The target was the tRNA-binding domain of methionine--tRNA ligase from Methanoculleus marisnigri.

Target sequence: EFGNLDIRIAKVVSAEPIKGSKKLYKLVVDLGSEKRQVVSGIAQFYAPDELVGKDVALIANLAPAKIFGVESRGMILAAGDEASLLVPLRPVKPGTKIR

Starting nanobody, numbered sequentially along the chain: EVQLVESGGGLVQPGGSLTLSCAASGFSVRTHSMAWYRQAPGKKRELVAGIRILGGTKYMDSVKGRFTISRDNAKNSVYLQMNSLRAEDTAVYYCARIPVNLLDSEYAQHWGQGTLVTVSS

Folding the sequences together gives this model.
């Protein structure tokens, strides 16, 4: 079951609020082989400058979705009600799969 | 075409139990967060229970210990087991899928028509 999800480390390139929602960011993340747009519900917990440059865990094989008119091709993993982001303890290349 | 069809509602006495079902088509329930919401007459729609992609669940406080959300990937369905029902649980119950890691109803996409649960003597 877990092995059906493709989870990778991605680097946040940009984070922008989405019009109409105070909880959503449009993120662009770097997977090494491509940059990818992802919508994430972390805006109430993080400022954009706190996110840009950070490595985060991403589910990379979800079907595209459109949320408030913005396409999302993945999901950023977080823990708890305050969206504590999962980050690698030591740096890895963008796009590295977790095992 | 994405569709969600709720069933299992009905009239039940206080203290009774019901199982609600949400049959999904056009997508796999294992690739989305799924949730049950309810709306009583004159009230706002409120989250009852949600189940996230990796299996984490969240319940509104008044239903914790009484309601259980579950997912059956083989049947592509989501369930809400409701035990120890109270009059305050009377509402139309809706299933929805949510494409982000938020369970607020404003982020839910694709709703069913709902199933009525009436808890009355």
């Amino acid at each position: 079951e877990f092995g059906n999800l493709d989870i990778r480390i991605a680097k946040v390139v940009s984070a922008e609020p989405i019009k109409g929602s105070k909880k959503l960011y449009k993120l662009v993340v770097d997977l090494g082989s491509e940059k990818r747009q992802v919508v994430s519900g972390i805006a109430q917990f993080y400022a954009p400058d706190e996110l840009v440059g950070k490595d985060v865990a991403l589910i990379a094989n979800l079907a595209p979705a459109k949320i408030f008119g913005v396409e999302s091709r993945g999901m950023i993993l977080a823990a708890g009600d305050e969206a504590s982001l999962l980050v690698p303890l030591r740096p890895v290349k963008p796009g590295t799969k977790i095992r | 075409e994405v569709q969600l069809v709720e069933s299992g509602g009905g009239l039940v006495q206080p203290g009774g139990s019901l199982t609600l079902s949400c049959a999904a088509s056009g997508f796999s329930v294992r690739t989305h967060s799924m949730a049950w919401y309810r709306q009583a007459p004159g009230k706002k729609r409120e989250l009852v229970a949600g189940i996230r992609i990796l299996g984490g669940t969240k319940y509104m406080d008044s239903v914790k210990g009484r309601f259980t959300i579950s997912r059956d990937n083989a049947k592509n369905s989501v369930y809400l087991q409701m035990n120890s029902l109270r009059a305050e649980d009377t509402a139309v119950y809706y299933c929805a899928r949510i494409p982000v890691n938020l369970l607020d109803s404003e982020y839910a996409q694709h709703w069913g028509q709902g199933t009525l649960v009436t808890v009355s003597s």

All structures and outcomes here were computed, so the verdicts reflect predictions rather than measured affinities.

## Trial 1: Positions 99 and 102

P99E + L102Y, both in the nanobody's CDR3, came out far behind the starting design in the prediction. P99 had rested against target I67, and L102 against target K23 and G41, but the variant could not be placed reliably. A charge beside a hydrophobic side chain or an oversized ring could each have been responsible.

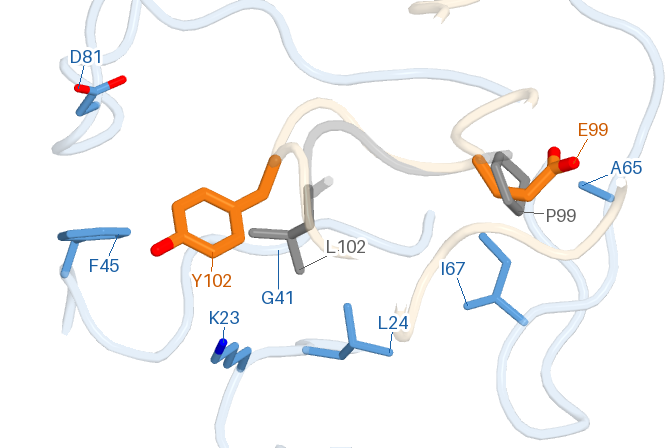
P99E + L102Y near target K23, G41 and I67, with old side chains gray, new ones orange and target residues blue. These views use one predicted model apiece and draw its polar contacts as dashes; the discussion ignores those that don't recur across predictions.

## Trial 2: Positions 53, 99 and 107

I53V + P99S + Y107T was disfavored by the calculation. In CDR2, V53 kept target M75 and traded L62 for L5 and I59. In CDR3, S99 lost target I67, while T107 kept target L24 but gave up K23, F68 and a hydrogen bond to S21. New contacts elsewhere, with target L5, V39 and F68, apparently did not make up for the smaller side chains.

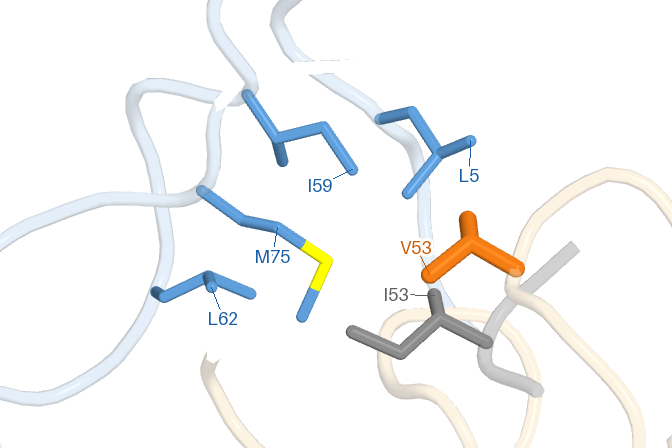
I53V among target L5, I59, L62 and M75.

## Trial 3: Position 101

With N101L in CDR3, computed binding went down sharply. The asparagine had only grazed target M75, I76 and A78, yet leucine left no dependable binding pose. Despite those nonpolar neighbors, the site may have needed a polar group or lacked room for leucine.

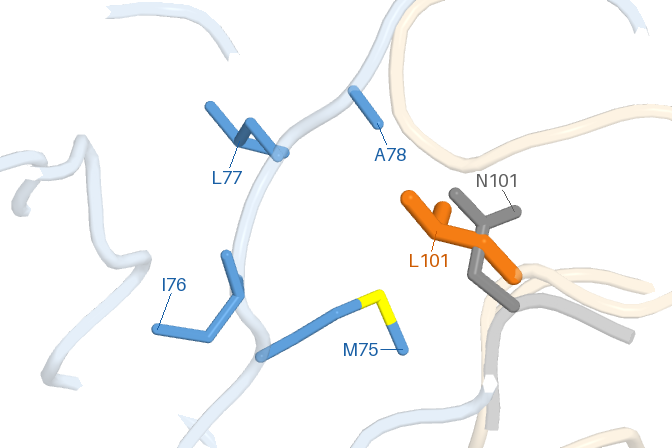
N101L beside target M75, I76, L77 and A78.

## Trial 4: Position 101

N101D was favored by the calculation and became the baseline. Where asparagine had made only glancing contact, aspartate hydrogen-bonded to the backbone of target G41 and packed against M75, although binder Y107 lost target K23. The carboxylate, similar in size to the old amide, was plausibly a better acceptor for a backbone NH.

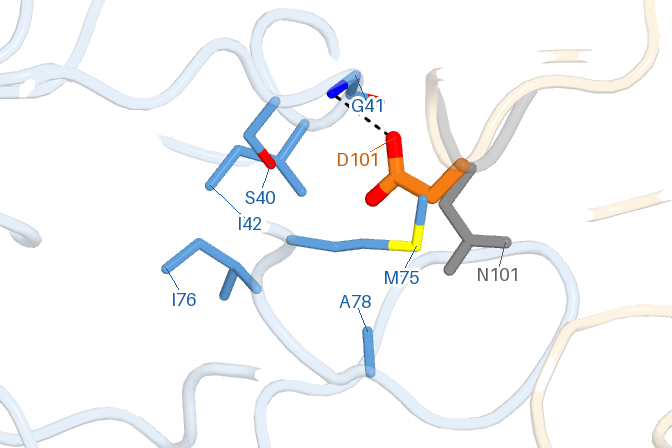
N101D with target S40, G41, I42 and M75.

## Trial 5: Position 99

P99L came out behind the new baseline. Leucine touched target A65 and I67 just as proline had, but binder Q109 lost its hydrogen bond to the backbone of target K66. Proline's rigidity may have held CDR3 in a shape that hydrophobicity alone could not maintain.

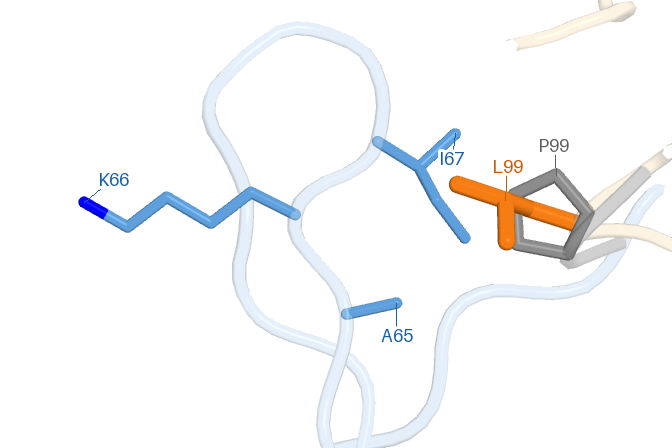
P99L alongside target A65, K66 and I67.

## Trial 6: Positions 31, 101 and 107

T31I + D101S + Y107V was strongly disfavored by the calculation. S101 lost the bond to target G41, V107 kept target L24 but lost S21 and F68, and binder V100 shifted from target I67 to V39. In return, I31 in CDR1 reached target L5, and binder K58 formed a salt bridge with target D81. The CDR3 losses probably outweighed these gains.

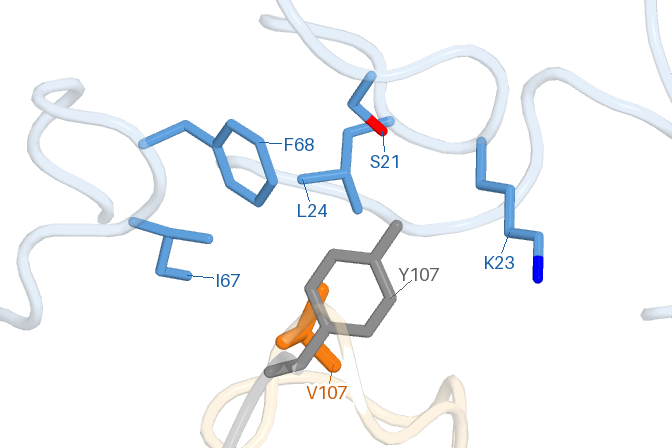
Y107V near target S21, L24 and F68.

## Trial 7: Position 101

D101S alone sent computed binding far down. Aspartate's hold on target G41 and M75 gave way to a complex that could not be modelled with confidence. Serine is polar, but presumably lacked the necessary reach or charge. This swap could have been enough to explain the previous result.

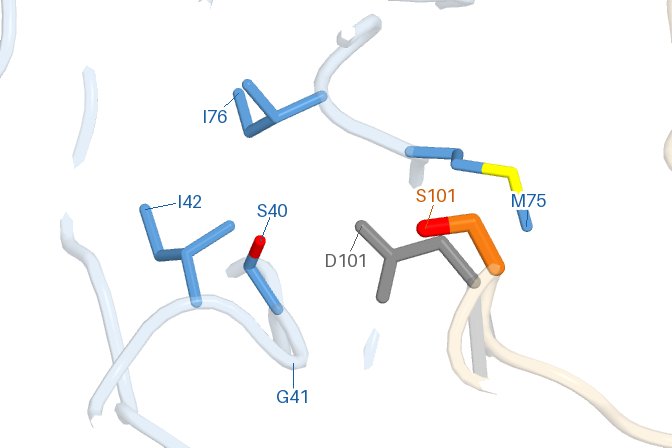
D101S beside target G41, M75 and I76.

## Trial 8: Positions 100 and 107

V100I + Y107F came out about level in the prediction and was not kept. I100 lay against target I67, as valine had. F107 lost the hydrogen bond to target S21 but retained L24 and F68 and picked up K23, suggesting that the ring mattered more than its hydroxyl.

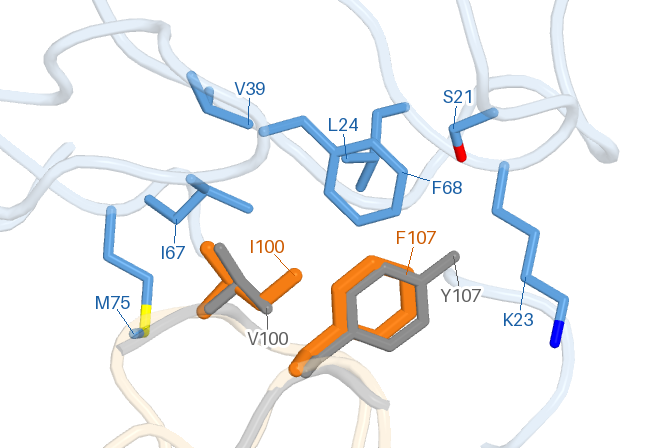
V100I + Y107F with target S21, K23, L24, I67 and F68.

## Trial 9: Positions 30 and 54

R30A + L54F lowered computed binding. Alanine removed the packing and backbone hydrogen bond that R30, in CDR1, had made with target G3. F54 spread from target L77 onto F2, L5 and I59, but binder I53 lost target I59 and L62, and binder D101 lost target M75. The larger ring may have displaced its neighbor, though neither swap was tested alone.

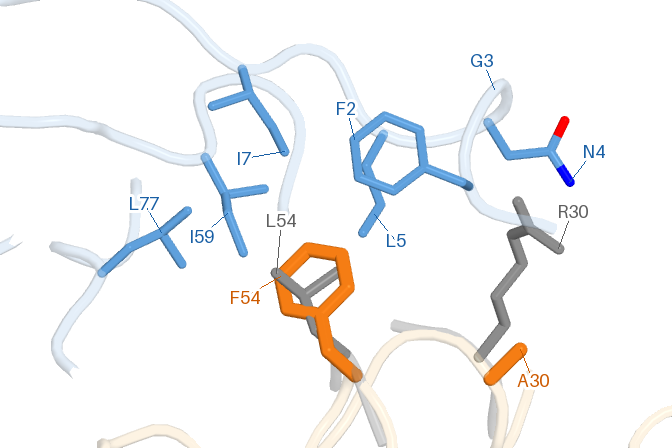
R30A + L54F near target F2, G3, L5, I59 and L77.

## Trial 10: Positions 102 and 109

The calculation disfavored L102S + Q109E. L102 had covered target K23, L24 and G41, whereas serine merely brushed K23 and G41. E109, also in CDR3, lost the bond to the backbone of target K66, perhaps because glutamate lacks glutamine's donor group. Binder Y107 regained target K23, which seemingly was not enough.

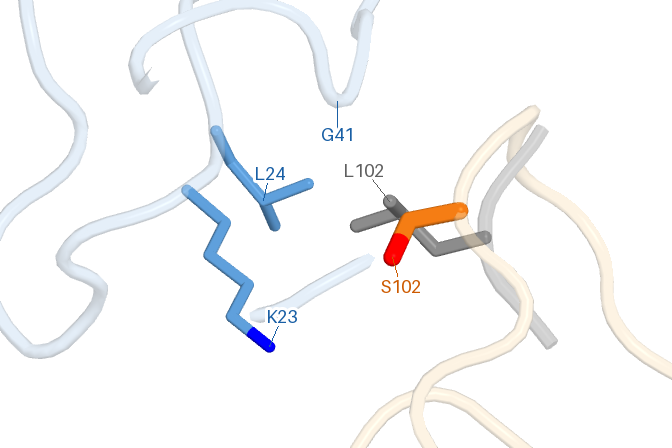
L102S next to target K23, L24 and G41.

## Trial 11: Positions 30, 54 and 102

R30K + L54H + L102W fell far behind in the prediction. The original residues had engaged target G3, L77 and the K23/L24/G41 patch, respectively, and no convincing pose remained without them. As in trial 1, a large aromatic at binder position 102 was a suspect, but so was a polar histidine facing target L77.

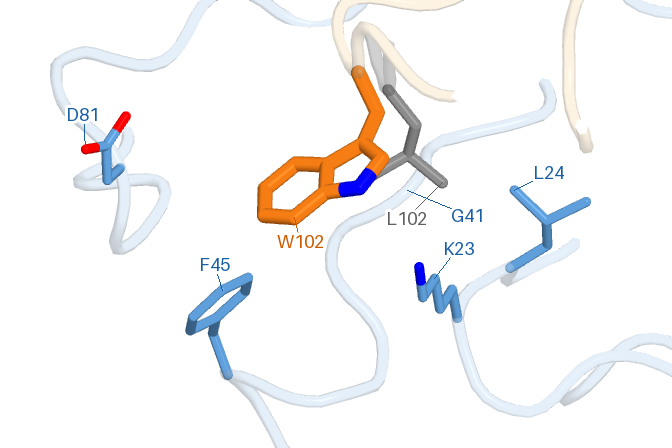
L102W among target K23, L24, G41, F45 and D81.

## Trial 12: Positions 31, 32 and 100

With T31F + H32Y + V100I, computed binding went up, and all three swaps joined N101D in the baseline. T31 had only skimmed target L62, while F31 packed against target G3, L5 and L62. Y32 lightly touched target A63, where histidine had had no lasting contact, and I100 stayed on target I67. Better hydrophobic coverage by CDR1 was a reasonable explanation, though no single swap was isolated.

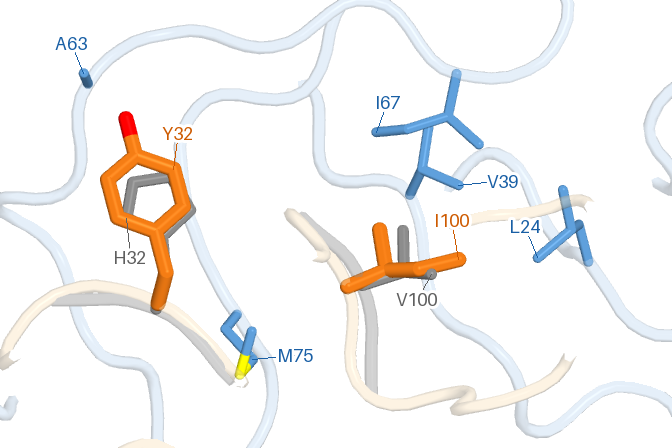
H32Y + V100I with target V39, A63 and I67.

## Trial 13: Positions 31, 106 and 109

F31H + E106W + Q109I was heavily disfavored by the calculation, and no reliable pose emerged. The swaps put a more polar ring where F31 had met target L5 and L62, added bulk where E106 had grazed target F68, and removed the amide that bonded to target K66. Any of these could have contributed.

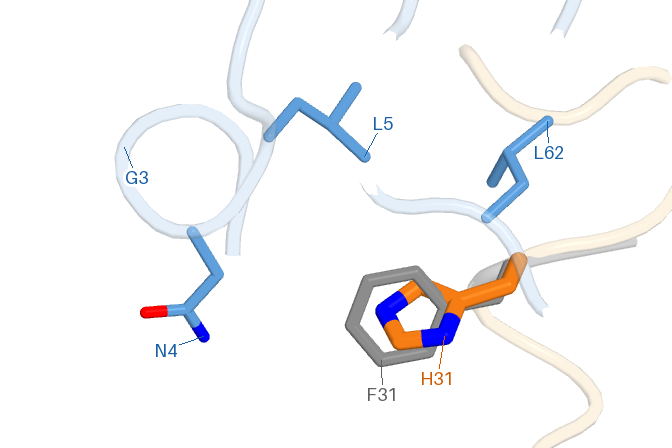
F31H beside target G3, N4, L5 and L62.

## Trial 14: Position 104

D104E in CDR3 left computed binding essentially unchanged, so the baseline kept aspartate. Both acids formed a salt bridge with target K23, whose flexible side chain probably accommodated the extra methylene.

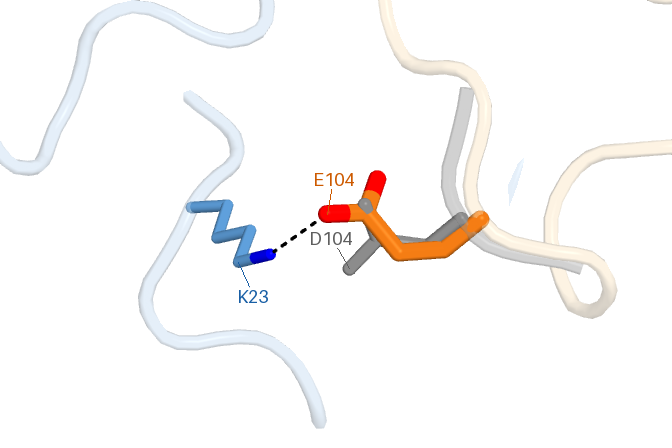
D104E with target K23.

## Trial 15: Positions 103 and 107

L103F + Y107F came out ahead in the prediction and became the baseline. Neither side chain at binder position 103 made lasting target contact, and F107 kept target L24 and F68 while losing the S21 bond, so the local contacts did not explain the gain. Elsewhere, binder R52 formed a salt bridge with target D81, and binder I100 added target V39 and S40, possibly through a shift in the loops.

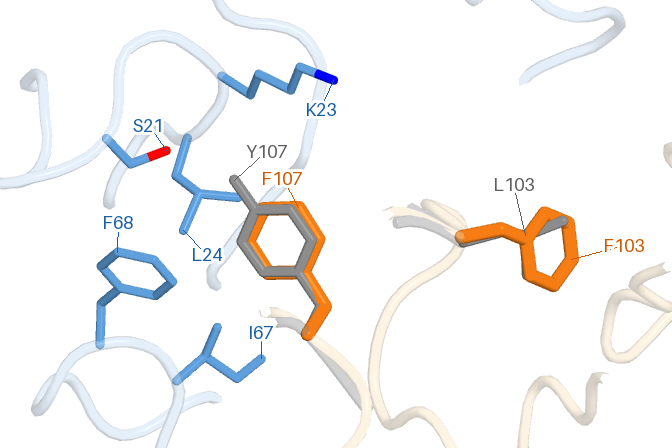
L103F + Y107F with target S21, L24 and F68.

## Trial 16: Position 30

R30L roughly tied with the baseline in the prediction and was not carried forward. By then, arginine only brushed target G3, N4 and L5, while leucine lay against target E1 and N4. This position near the target's N-terminus appeared to contribute little either way.

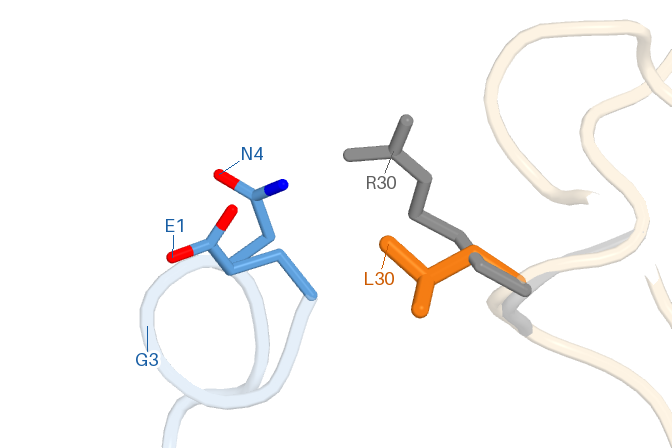
R30L near target E1, G3 and N4.

## The best design

The trial 15 design was the best overall and came out far ahead of the start in the prediction, with a confidently modelled interface. It carried T31F + H32Y + V100I + N101D + L103F + Y107F.

Final sequence: EVQLVESGGGLVQPGGSLTLSCAASGFSVRFYSMAWYRQAPGKKRELVAGIRILGGTKYMDSVKGRFTISRDNAKNSVYLQMNSLRAEDTAVYYCARIPIDLFDSEFAQHWGQGTLVTVSS

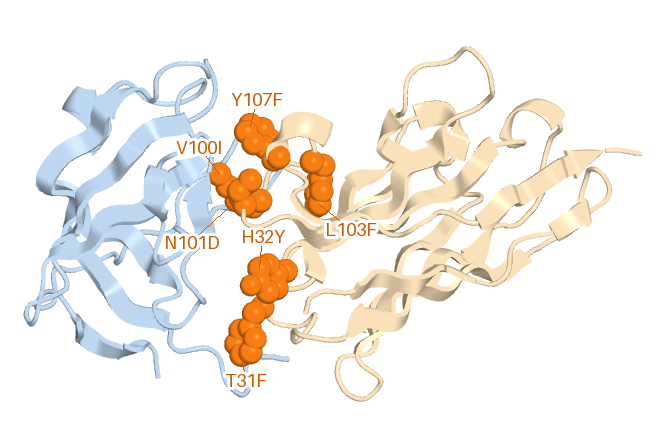
The final complex, with the target pale blue, the binder pale orange and side chains that differ from the start as orange spheres.

## What the predictions favored

The predictions favored hydrophobic coverage of two target surfaces. Binder F31, I53 and L54 shared the patch formed by target L5, I59, L62, M75 and L77. In CDR3, P99 and an aliphatic residue at 100 met target I67, L102 lay on target K23 and G41, and an aromatic ring at 107 spanned target L24 and F68.

The preferred polar residues were either acid at 104 for target K23, glutamine at 109 for the backbone of target K66, and aspartate at 101. Aspartate was the best residue tried there, although its bond to target G41 was not among the final model's contacts. That model also paired binder R52 with target D81.

The clearest things to avoid were leucine or serine at 101 and leucine at 99, each disfavored on its own. Combined swaps argued more tentatively against polar residues at 99, small side chains at 107, serine or large aromatics at 102, and replacing L54 or Q109.